# Fitting a nanobody to an acidic, aromatic surface

How can a binder cover greasy side chains when charged ones lie right beside them? Burying an aromatic ring is usually favorable, but taking water away from a carboxylate is costly unless a polar partner replaces it. A mostly helical site on the target, a KTSC domain-containing protein from Methylococcaceae, presents both kinds of chemistry.

The target sequence is: MPELSEPVAVVAEGAEFALLSYGDGSTYALRAKEEHSAVYFEGEERDAFLAEYESVKSQYPGYTADQVLAQLWDQGGYSWMAVHDDEL

The starting nanobody is: EVQLVESGGGLVQAGGSLRLFCAASGFIIEDYPTAWLRQAPGKRREWVALITPSGRIMYAKSVKDRFTISRDNAKNTVSLQMNSLKPEDTAIYFCAKRNPFGFTGGESWGQGTQVTVSS

In silico complex, binder last:
């Protein structure tokens, strides 16, 4: 489980959201802090998510970390894929 | 007023197909992420398929290659084609719209449509 190890990097973080990297970069997590929930990405899903993340940053260069990650959480639809911490 | 109305549910034999429809009013469906979710009796609600404003589509692993989400912007509808149905697909299916971060409610929901797959 990705939650059983420490993240190796904080790719982006604000007050409401964090994007974390685990292992040798094989797993990423988009975390919504107030929702106590995260989406975990590996393989093709990770690559697709990271491409979208870079696209949002490029499209909105003045956005804070929270704004970029909120765009993905809401407009990217990732909130529906999230697992609450109590569920695992 | 934002409304989502699901239709197309029913009783079908295992291996069969159904097509669900979600009619949206009060918002332009292509401007917001929309999803199909389902809930079986005694189980937590789970997402099934989603489509984003940019047209990106994602499926839950359990339905990938069997279900197809599509959006008709002219009719302001989202649909779900469900093929190779299994008894495990029995659930109430809901159409949902994601609200922007910071909005009250987070999501808007329809009333749901029952899908029953008999073995």
């Amino acid at each position: 489980m990705p939650e059983l190890s420490e993240p190796v990097a904080v790719v982006a973080e604000g007050a409401e959201f964090a994007l974390l990297s685990y292992g040798d970069g094989s797993t990423y997590a988009l975390r919504a802090k107030e929702e106590h929930s995260a989406v975990y990405f590996e393989g093709e899903e990770r690559d697709a998510f990271l491409a979208e993340y870079e696209s949002v940053k490029s499209q909105y260069p003045g956005y804070t970390a929270d704004q970029v990650l909120a765009q993905l959480w809401d407009q990217g639809g990732y909130s529906w894929m999230a697992v609450h911490d109590d569920e695992l | 007023e934002v409304q989502l109305v699901e239709s197309g549910g029913g009783l079908v034999q295992a291996g069969g197909s159904l097509r669900l429809f979600c009619a949206a009013s009060g918002f332009i469906i292509e401007d917001y992420p929309t999803a199909w979710l389902r809930q079986a009796p005694g189980k937590r609600r789970e997402w099934v398929a989603l489509i984003t404003p940019s047209g990106r589509i994602m499926y839950a692993k359990s339905v990938k290659d069997r279900f197809t989400i599509s959006r008709d912007n002219a009719k302001n509808t989202v649909s779900l084609q469900m093929n190779s149905l299994k008894p495990e697909d029995t659930a109430i299916y809901f159409c949902a719209k994601r609200n922007p971060f910071g909005f009250t409610g987070g999501e808007s929901w329809g009333q749901g449509t029952q899908v029953t797959v008999s073995s």

All structures here are computed, as is every verdict on whether a replacement helps, harms or preserves binding; nothing is measured. Numbering is sequential along each chain and follows no antibody scheme.

At the start, target Trp80 lies against binder Pro33, Ala35, Leu37, Trp47, Leu50, Ala96, Arg98 and Glu107, while the binder's CDR2 loop reaches target Glu52 and Tyr78. Each mutant is compared with the baseline, the best design so far.

## CDR2 and the target's helices

Binder Met58 rests on target Tyr78 and Met81, binder Pro100 grazes target Asp74 and Gln75, and binder Ser54 has no steady partner. What follows from Ser54Arg, Met58Phe and Pro100Asp together?

The mutant is predicted to bind better and becomes the baseline. Phe58 keeps methionine's partners and adds target Phe41, Glu45, Ala48 and Phe49. Arg54 forms a salt bridge with target Glu52 and a hydrogen bond to target Gln59, while Asp100 only brushes target Gln75. A better-filled aromatic pocket and a new charge pair are plausible causes, but the pose also shifts, and no replacement can be credited alone.

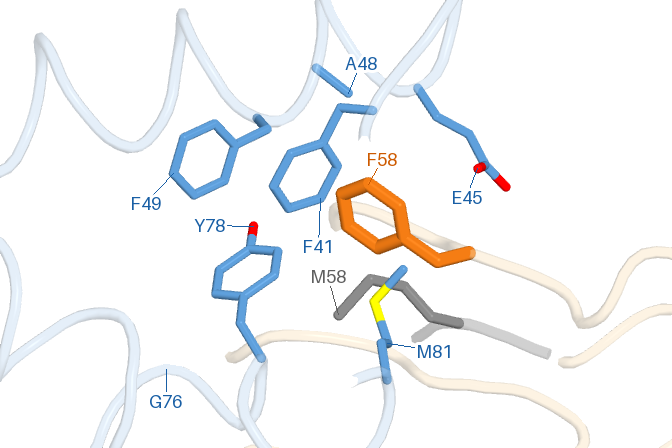
Met58Phe is shown with the old side chain gray, the new one orange, and target residues, including Phe41, Phe49 and Tyr78, blue. In every panel, a dashed line is a polar contact in that particular model; the text goes by what most predictions agree on, which may be fewer bonds.

Binder Arg54 now pairs with target Glu52, binder Arg56 skims target Ala48, Ala51, Glu52 and Tyr78, and binder Asp100 brushes target Gln75. How does a mutant with Arg54Thr, Arg56Leu and Asp100Leu compare?

Predicted binding is about the same, so the baseline stays. Thr54 gives up the salt bridge and hydrogen bond, whereas Leu56 settles against target Ala48 and Glu52, and Leu100 against target Gln75. Added nonpolar contact may offset the lost polar bonds.

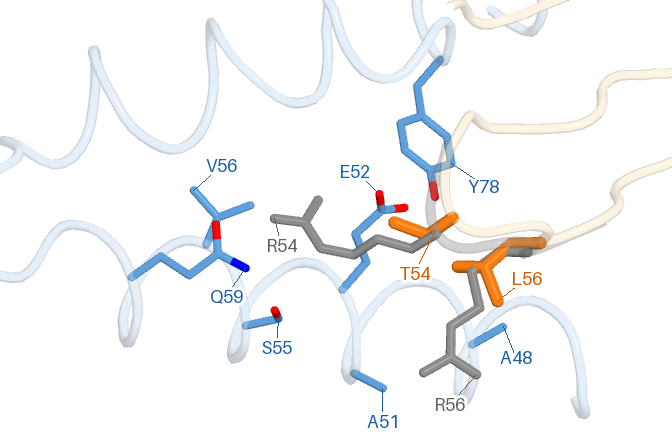
Arg54Thr and Arg56Leu appear beside target Ala48, Glu52, Ser55 and Gln59.

## Around target Trp80 and Tyr78

Binder Arg98 lies against target Trp80 and hydrogen-bonds to target Ser79. What does Arg98Lys do?

The modelled interaction gets stronger, and Lys98 is carried forward. It preserves both contacts and also meets target Gly77. The charge is unchanged, so lysine's smaller tip probably fits this corner more easily than a broad guanidinium group.

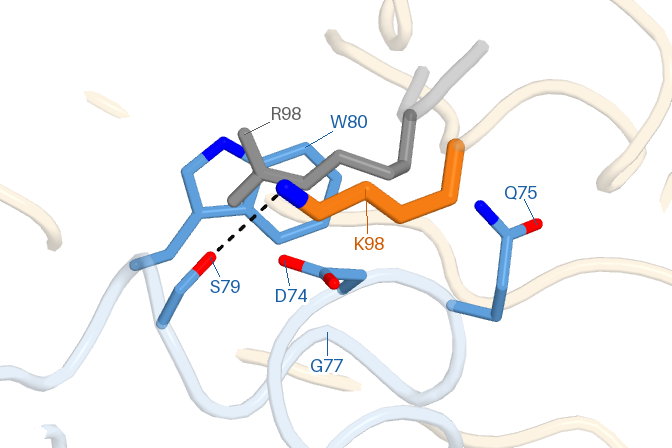
Arg98Lys is shown with target Gly77, Ser79 and Trp80.

Binder Pro33 touches target Gly76 and Gly77, binder Phe58 fills the aromatic pocket, and binder Lys98 meets target Gly77, Ser79 and Trp80. What happens with Pro33Asn, Phe58His and Lys98Tyr?

This mutant is predicted to bind far worse and is dropped. It cannot be placed reliably on the target, so its contacts are unknown. A more polar ring in the pocket, or a bulky neutral ring in place of lysine, could be responsible, as could the loss of proline.

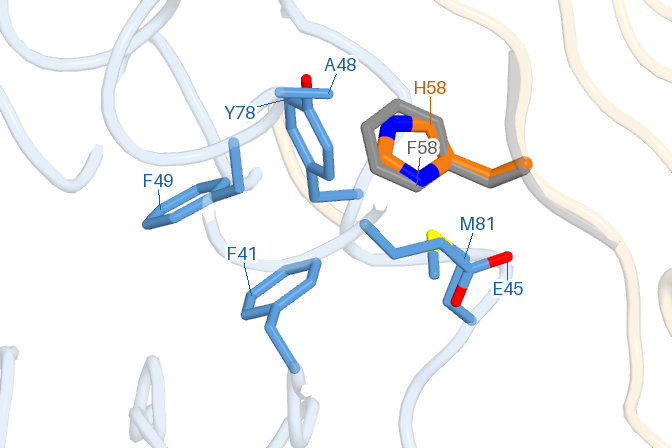
Phe58His, laid onto the earlier design's pose, is shown among target Phe41, Phe49 and Tyr78.

## The edges of the site

Binder Arg56 leans on target Ala48 and Glu52. How does Arg56Tyr fare?

Predicted binding is stronger, and Tyr56 joins the baseline. The ring retains both neighbors and adds target Ala51. Arginine makes no salt bridge here in the preceding baseline, and a flat ring seems better suited to covering the small alanines on this helix.

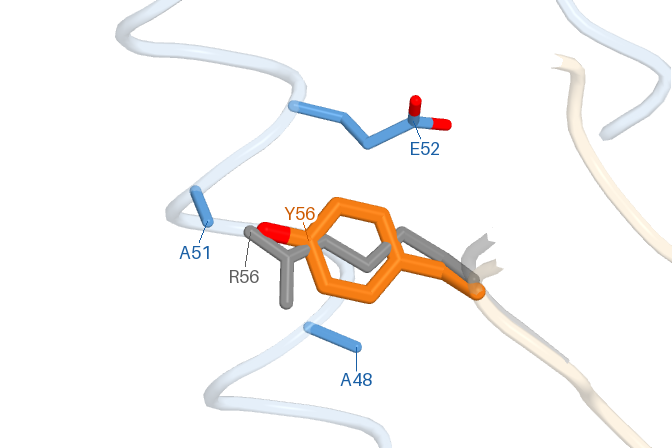
Arg56Tyr is shown against target Ala48, Ala51 and Glu52.

Binder Asn99 makes only glancing contact with target Gln75. Does Asn99Asp matter?

The modelled interaction is essentially unchanged, and Asn99 stays. Aspartate makes the same faint contact, so its charge probably remains in water.

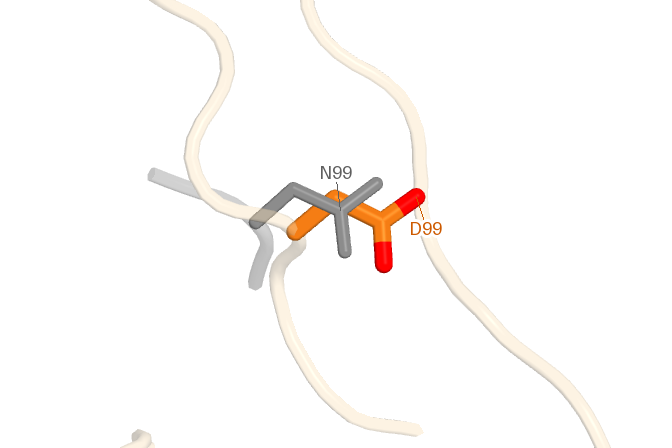
Asn99Asp is shown with no target residue near enough to draw.

## The aromatic pocket and the glycine turn

Binder Pro33 touches target Gly76, binder Phe58 occupies the pocket, and binder Glu107 both touches and hydrogen-bonds to target Trp80. What is the effect of Pro33Val, Phe58Leu and Glu107Arg?

The result is a large predicted loss, and the baseline stands. No dependable pose emerges. Leucine offers less surface than phenylalanine, and an arginine side chain cannot accept a hydrogen bond from tryptophan, but these possible costs cannot be separated from that of Val33.

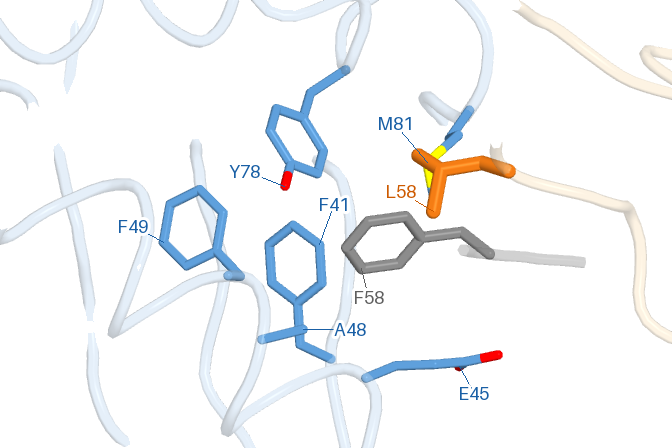
Phe58Leu is shown with target Phe41, Phe49, Tyr78 and Met81.

Binder Thr52 sits against target Glu52. What should we expect from Thr52Arg?

Predicted binding is far weaker, so threonine stays. Arg52 does form a salt bridge with target Glu52, plus hydrogen bonds to target Tyr78 and the Gly76 backbone. However, binder Leu50 loses target Gly77 and Tyr78, and binder Tyr56 loses target Ala51. The long side chain may wedge its neighbors away: attractive new bonds need not repay disturbed packing.

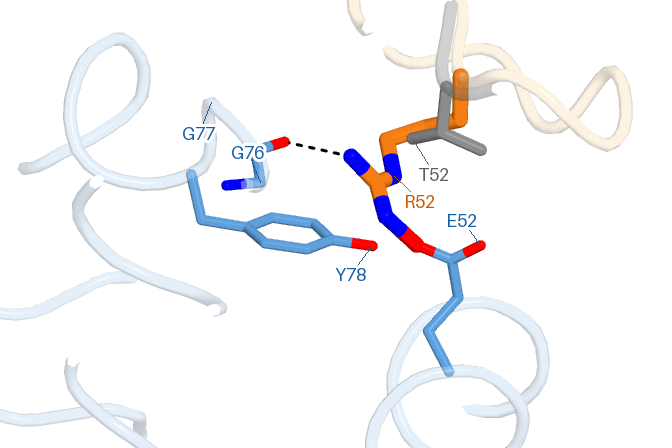
Thr52Arg appears among target Glu52, Gly76, Gly77 and Tyr78.

Binder Thr52 contacts target Glu52, while target Gln75 supports binder Phe101 and grazes binder Asp100. Where do Thr52Glu, Asp100Tyr and Phe101Leu lead?

The mutant is far inferior by the score and is set aside. Its placement is too uncertain to assign contacts. Repulsion between the new glutamate and target Glu52 is a reasonable suspect, although the accompanying replacements may contribute.

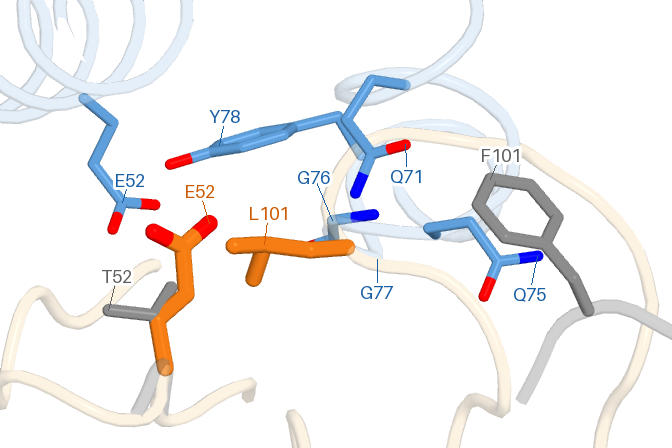
Thr52Glu and Phe101Leu, laid onto the earlier design's pose, are shown with target Glu52, Gln75 and Tyr78.

Binder Thr52 touches target Glu52, binder Lys98 meets target Gly77, Ser79 and Trp80, and binder Asn99 skims target Gln75. What comes of Thr52Asn, Lys98Arg and Asn99His?

The modelled interaction gets weaker, and none is kept. Asn52 hydrogen-bonds to target Glu52 and the Gly76 backbone, Arg98 lacks the contact with target Gly77, and His99 finds no steady partner. Binder Phe58 also loses target Phe41 and Phe49. Looser pocket packing and the reversal of the earlier lysine gain may both count.

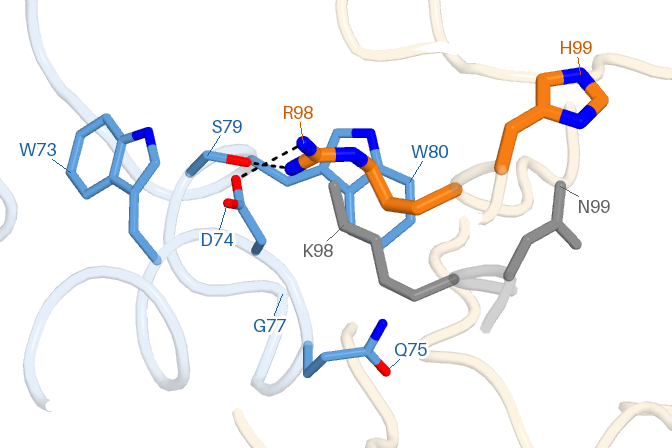
Lys98Arg and Asn99His are shown near target Gln75, Gly77, Ser79 and Trp80.

Binder Phe58 contacts target Phe41, Glu45, Ala48, Phe49, Tyr78 and Met81. What does Phe58Arg do by itself?

It is predicted to bind far worse, and phenylalanine remains. Arg58 forms a salt bridge with target Glu52 and a hydrogen bond to target Tyr78, but forfeits the ring's packing. Despite the nearby acids, this pocket appears to need nonpolar filling more than charge pairing.

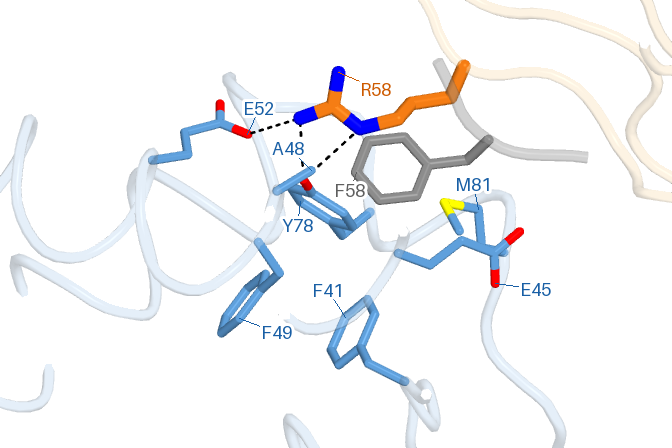
Phe58Arg is shown with target Phe41, Phe49, Glu52 and Tyr78.

## CDR3 and its neighbors across the interface

Binder Phe101 rests on target Gln75. How does Phe101Ile compare?

Predicted binding holds about level, and the baseline is retained. Ile101 only grazes target Gln75, which suggests that the ring's contact contributes little.

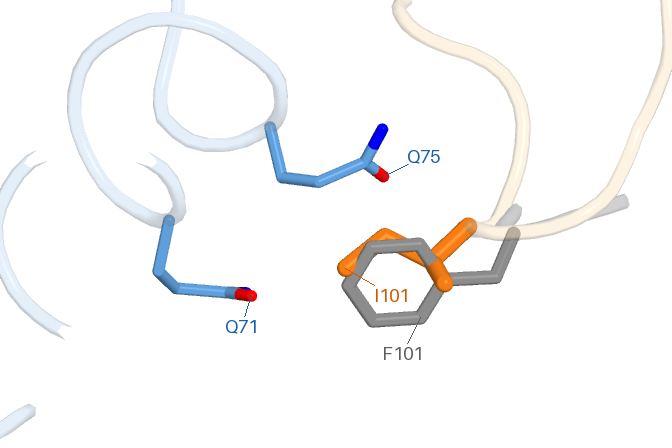
Phe101Ile appears beside target Gln71 and Gln75.

Binder Phe58 sits in the pocket, the backbone of binder Tyr59 hydrogen-bonds to target Glu45, and binder Lys97 brushes target Trp80. What results from Phe58Trp, Tyr59Lys and Lys97Pro?

The modelled interaction gets much weaker, and the mutant is discarded. It has no trustworthy pose to inspect. Tryptophan may overfill the pocket, or proline may distort the base of CDR3, but no cause is isolated.

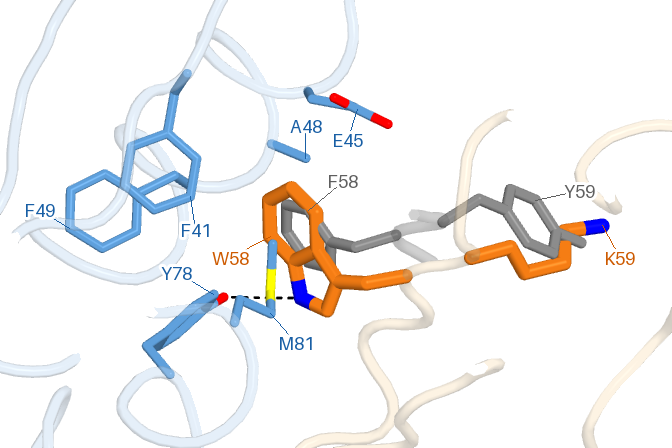
Phe58Trp and Tyr59Lys are shown with target Phe41, Glu45, Phe49 and Tyr78.

Binder Ala96 lies against target Trp80. What does Ala96Ser change?

The two designs are about equal by the score, so alanine stays. Ser96 keeps the contact, and there is apparently room for its hydroxyl but no benefit from it.

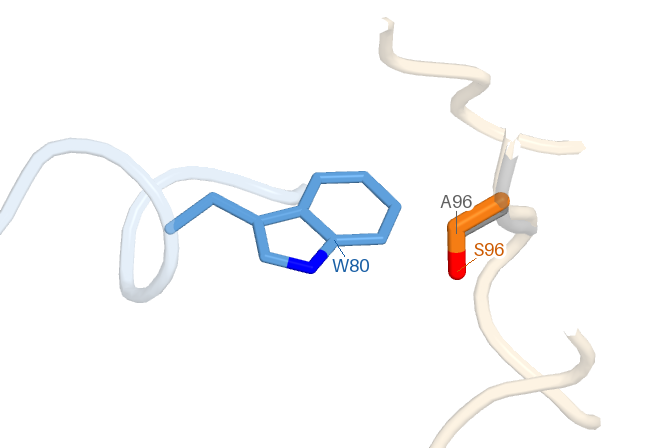
Ala96Ser is shown next to target Trp80.

## The surface facing target Gly76 and Gly77

Binder Pro33 touches target Gly76, whereas binder Pro53 and Thr104 have no lasting target contact. How do Pro33Ala, Pro53Ala and Thr104Ile fare together?

They give a predicted gain, and all enter the baseline. Ala33 still touches target Gly76, and Ala53 and Ile104 have no steady partners, so their own contacts do not explain the result. Elsewhere, binder Thr52 gains packing against target Tyr78, and binder Arg54 against target Glu52 and Ser55. Removing the prolines may let the loops settle, though Ile104 could also matter.

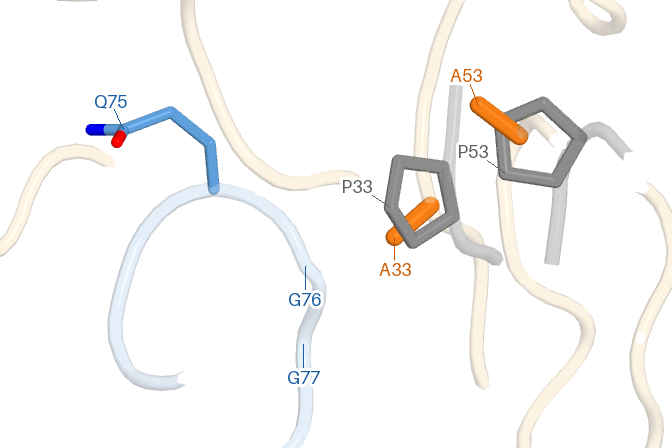
Pro33Ala and Pro53Ala are shown with target Gln75, Gly76 and Gly77.

Binder Leu50 spans target Gly77, Tyr78 and Trp80. What happens with its isomer, in Leu50Ile?

Predicted binding is weaker, and leucine is kept. Ile50 retains target Trp80 and gains Met81 but loses Gly77 and Tyr78. Although new backbone hydrogen bonds form nearby, binder Arg54 loses its salt bridge to target Glu52. Branching closer to the backbone probably changes how CDR2 sits.

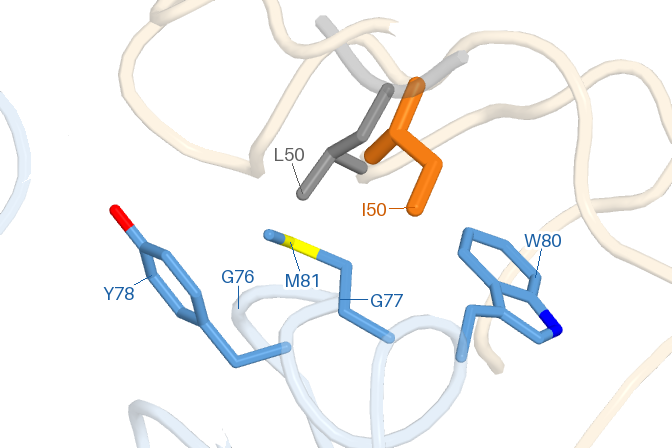
Leu50Ile appears among target Gly77, Tyr78, Trp80 and Met81.

## The whole interface

The best design carries Pro33Ala, Pro53Ala, Ser54Arg, Arg56Tyr, Met58Phe, Arg98Lys, Pro100Asp and Thr104Ile. It is predicted to bind far better than the starting nanobody, and its interface is modelled with confidence.

Its sequence is: EVQLVESGGGLVQAGGSLRLFCAASGFIIEDYATAWLRQAPGKRREWVALITARGYIFYAKSVKDRFTISRDNAKNTVSLQMNSLKPEDTAIYFCAKKNDFGFIGGESWGQGTQVTVSS

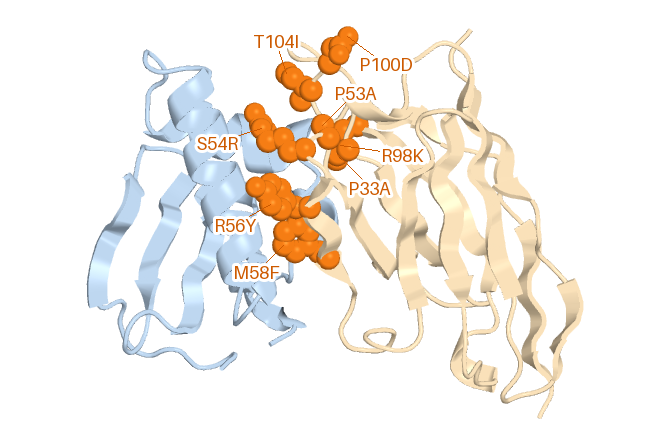
The final complex shows the target in pale blue and the binder in pale orange, with side chains that differ from the start as orange spheres.

The predictions favor a binder that covers two aromatic regions. In the pocket lined by target Phe41, Phe49, Tyr78 and Met81, they favor phenylalanine at binder position 58. Around target Trp80, they favor a nonpolar lining of binder Ala35, Leu37, Trp47 and Leu50, with a small residue at 96, Glu107 as a hydrogen-bond acceptor, and lysine over arginine at 98.

Along the target helix bearing Glu52, the favored binder has a compact threonine at 52 and a tyrosine at 56. Its Arg54 supplies a salt bridge, and alanines occupy 33 and 53, though these choices are supported only in combination. Binder positions 99 and 101 appear tolerant of the single replacements tried.

The predictions argue against arginine at binder 52 or 58 and isoleucine at 50. Each gains polar bonds while disturbing existing packing, so on this target a charge pair looks worthwhile only where it leaves that packing intact.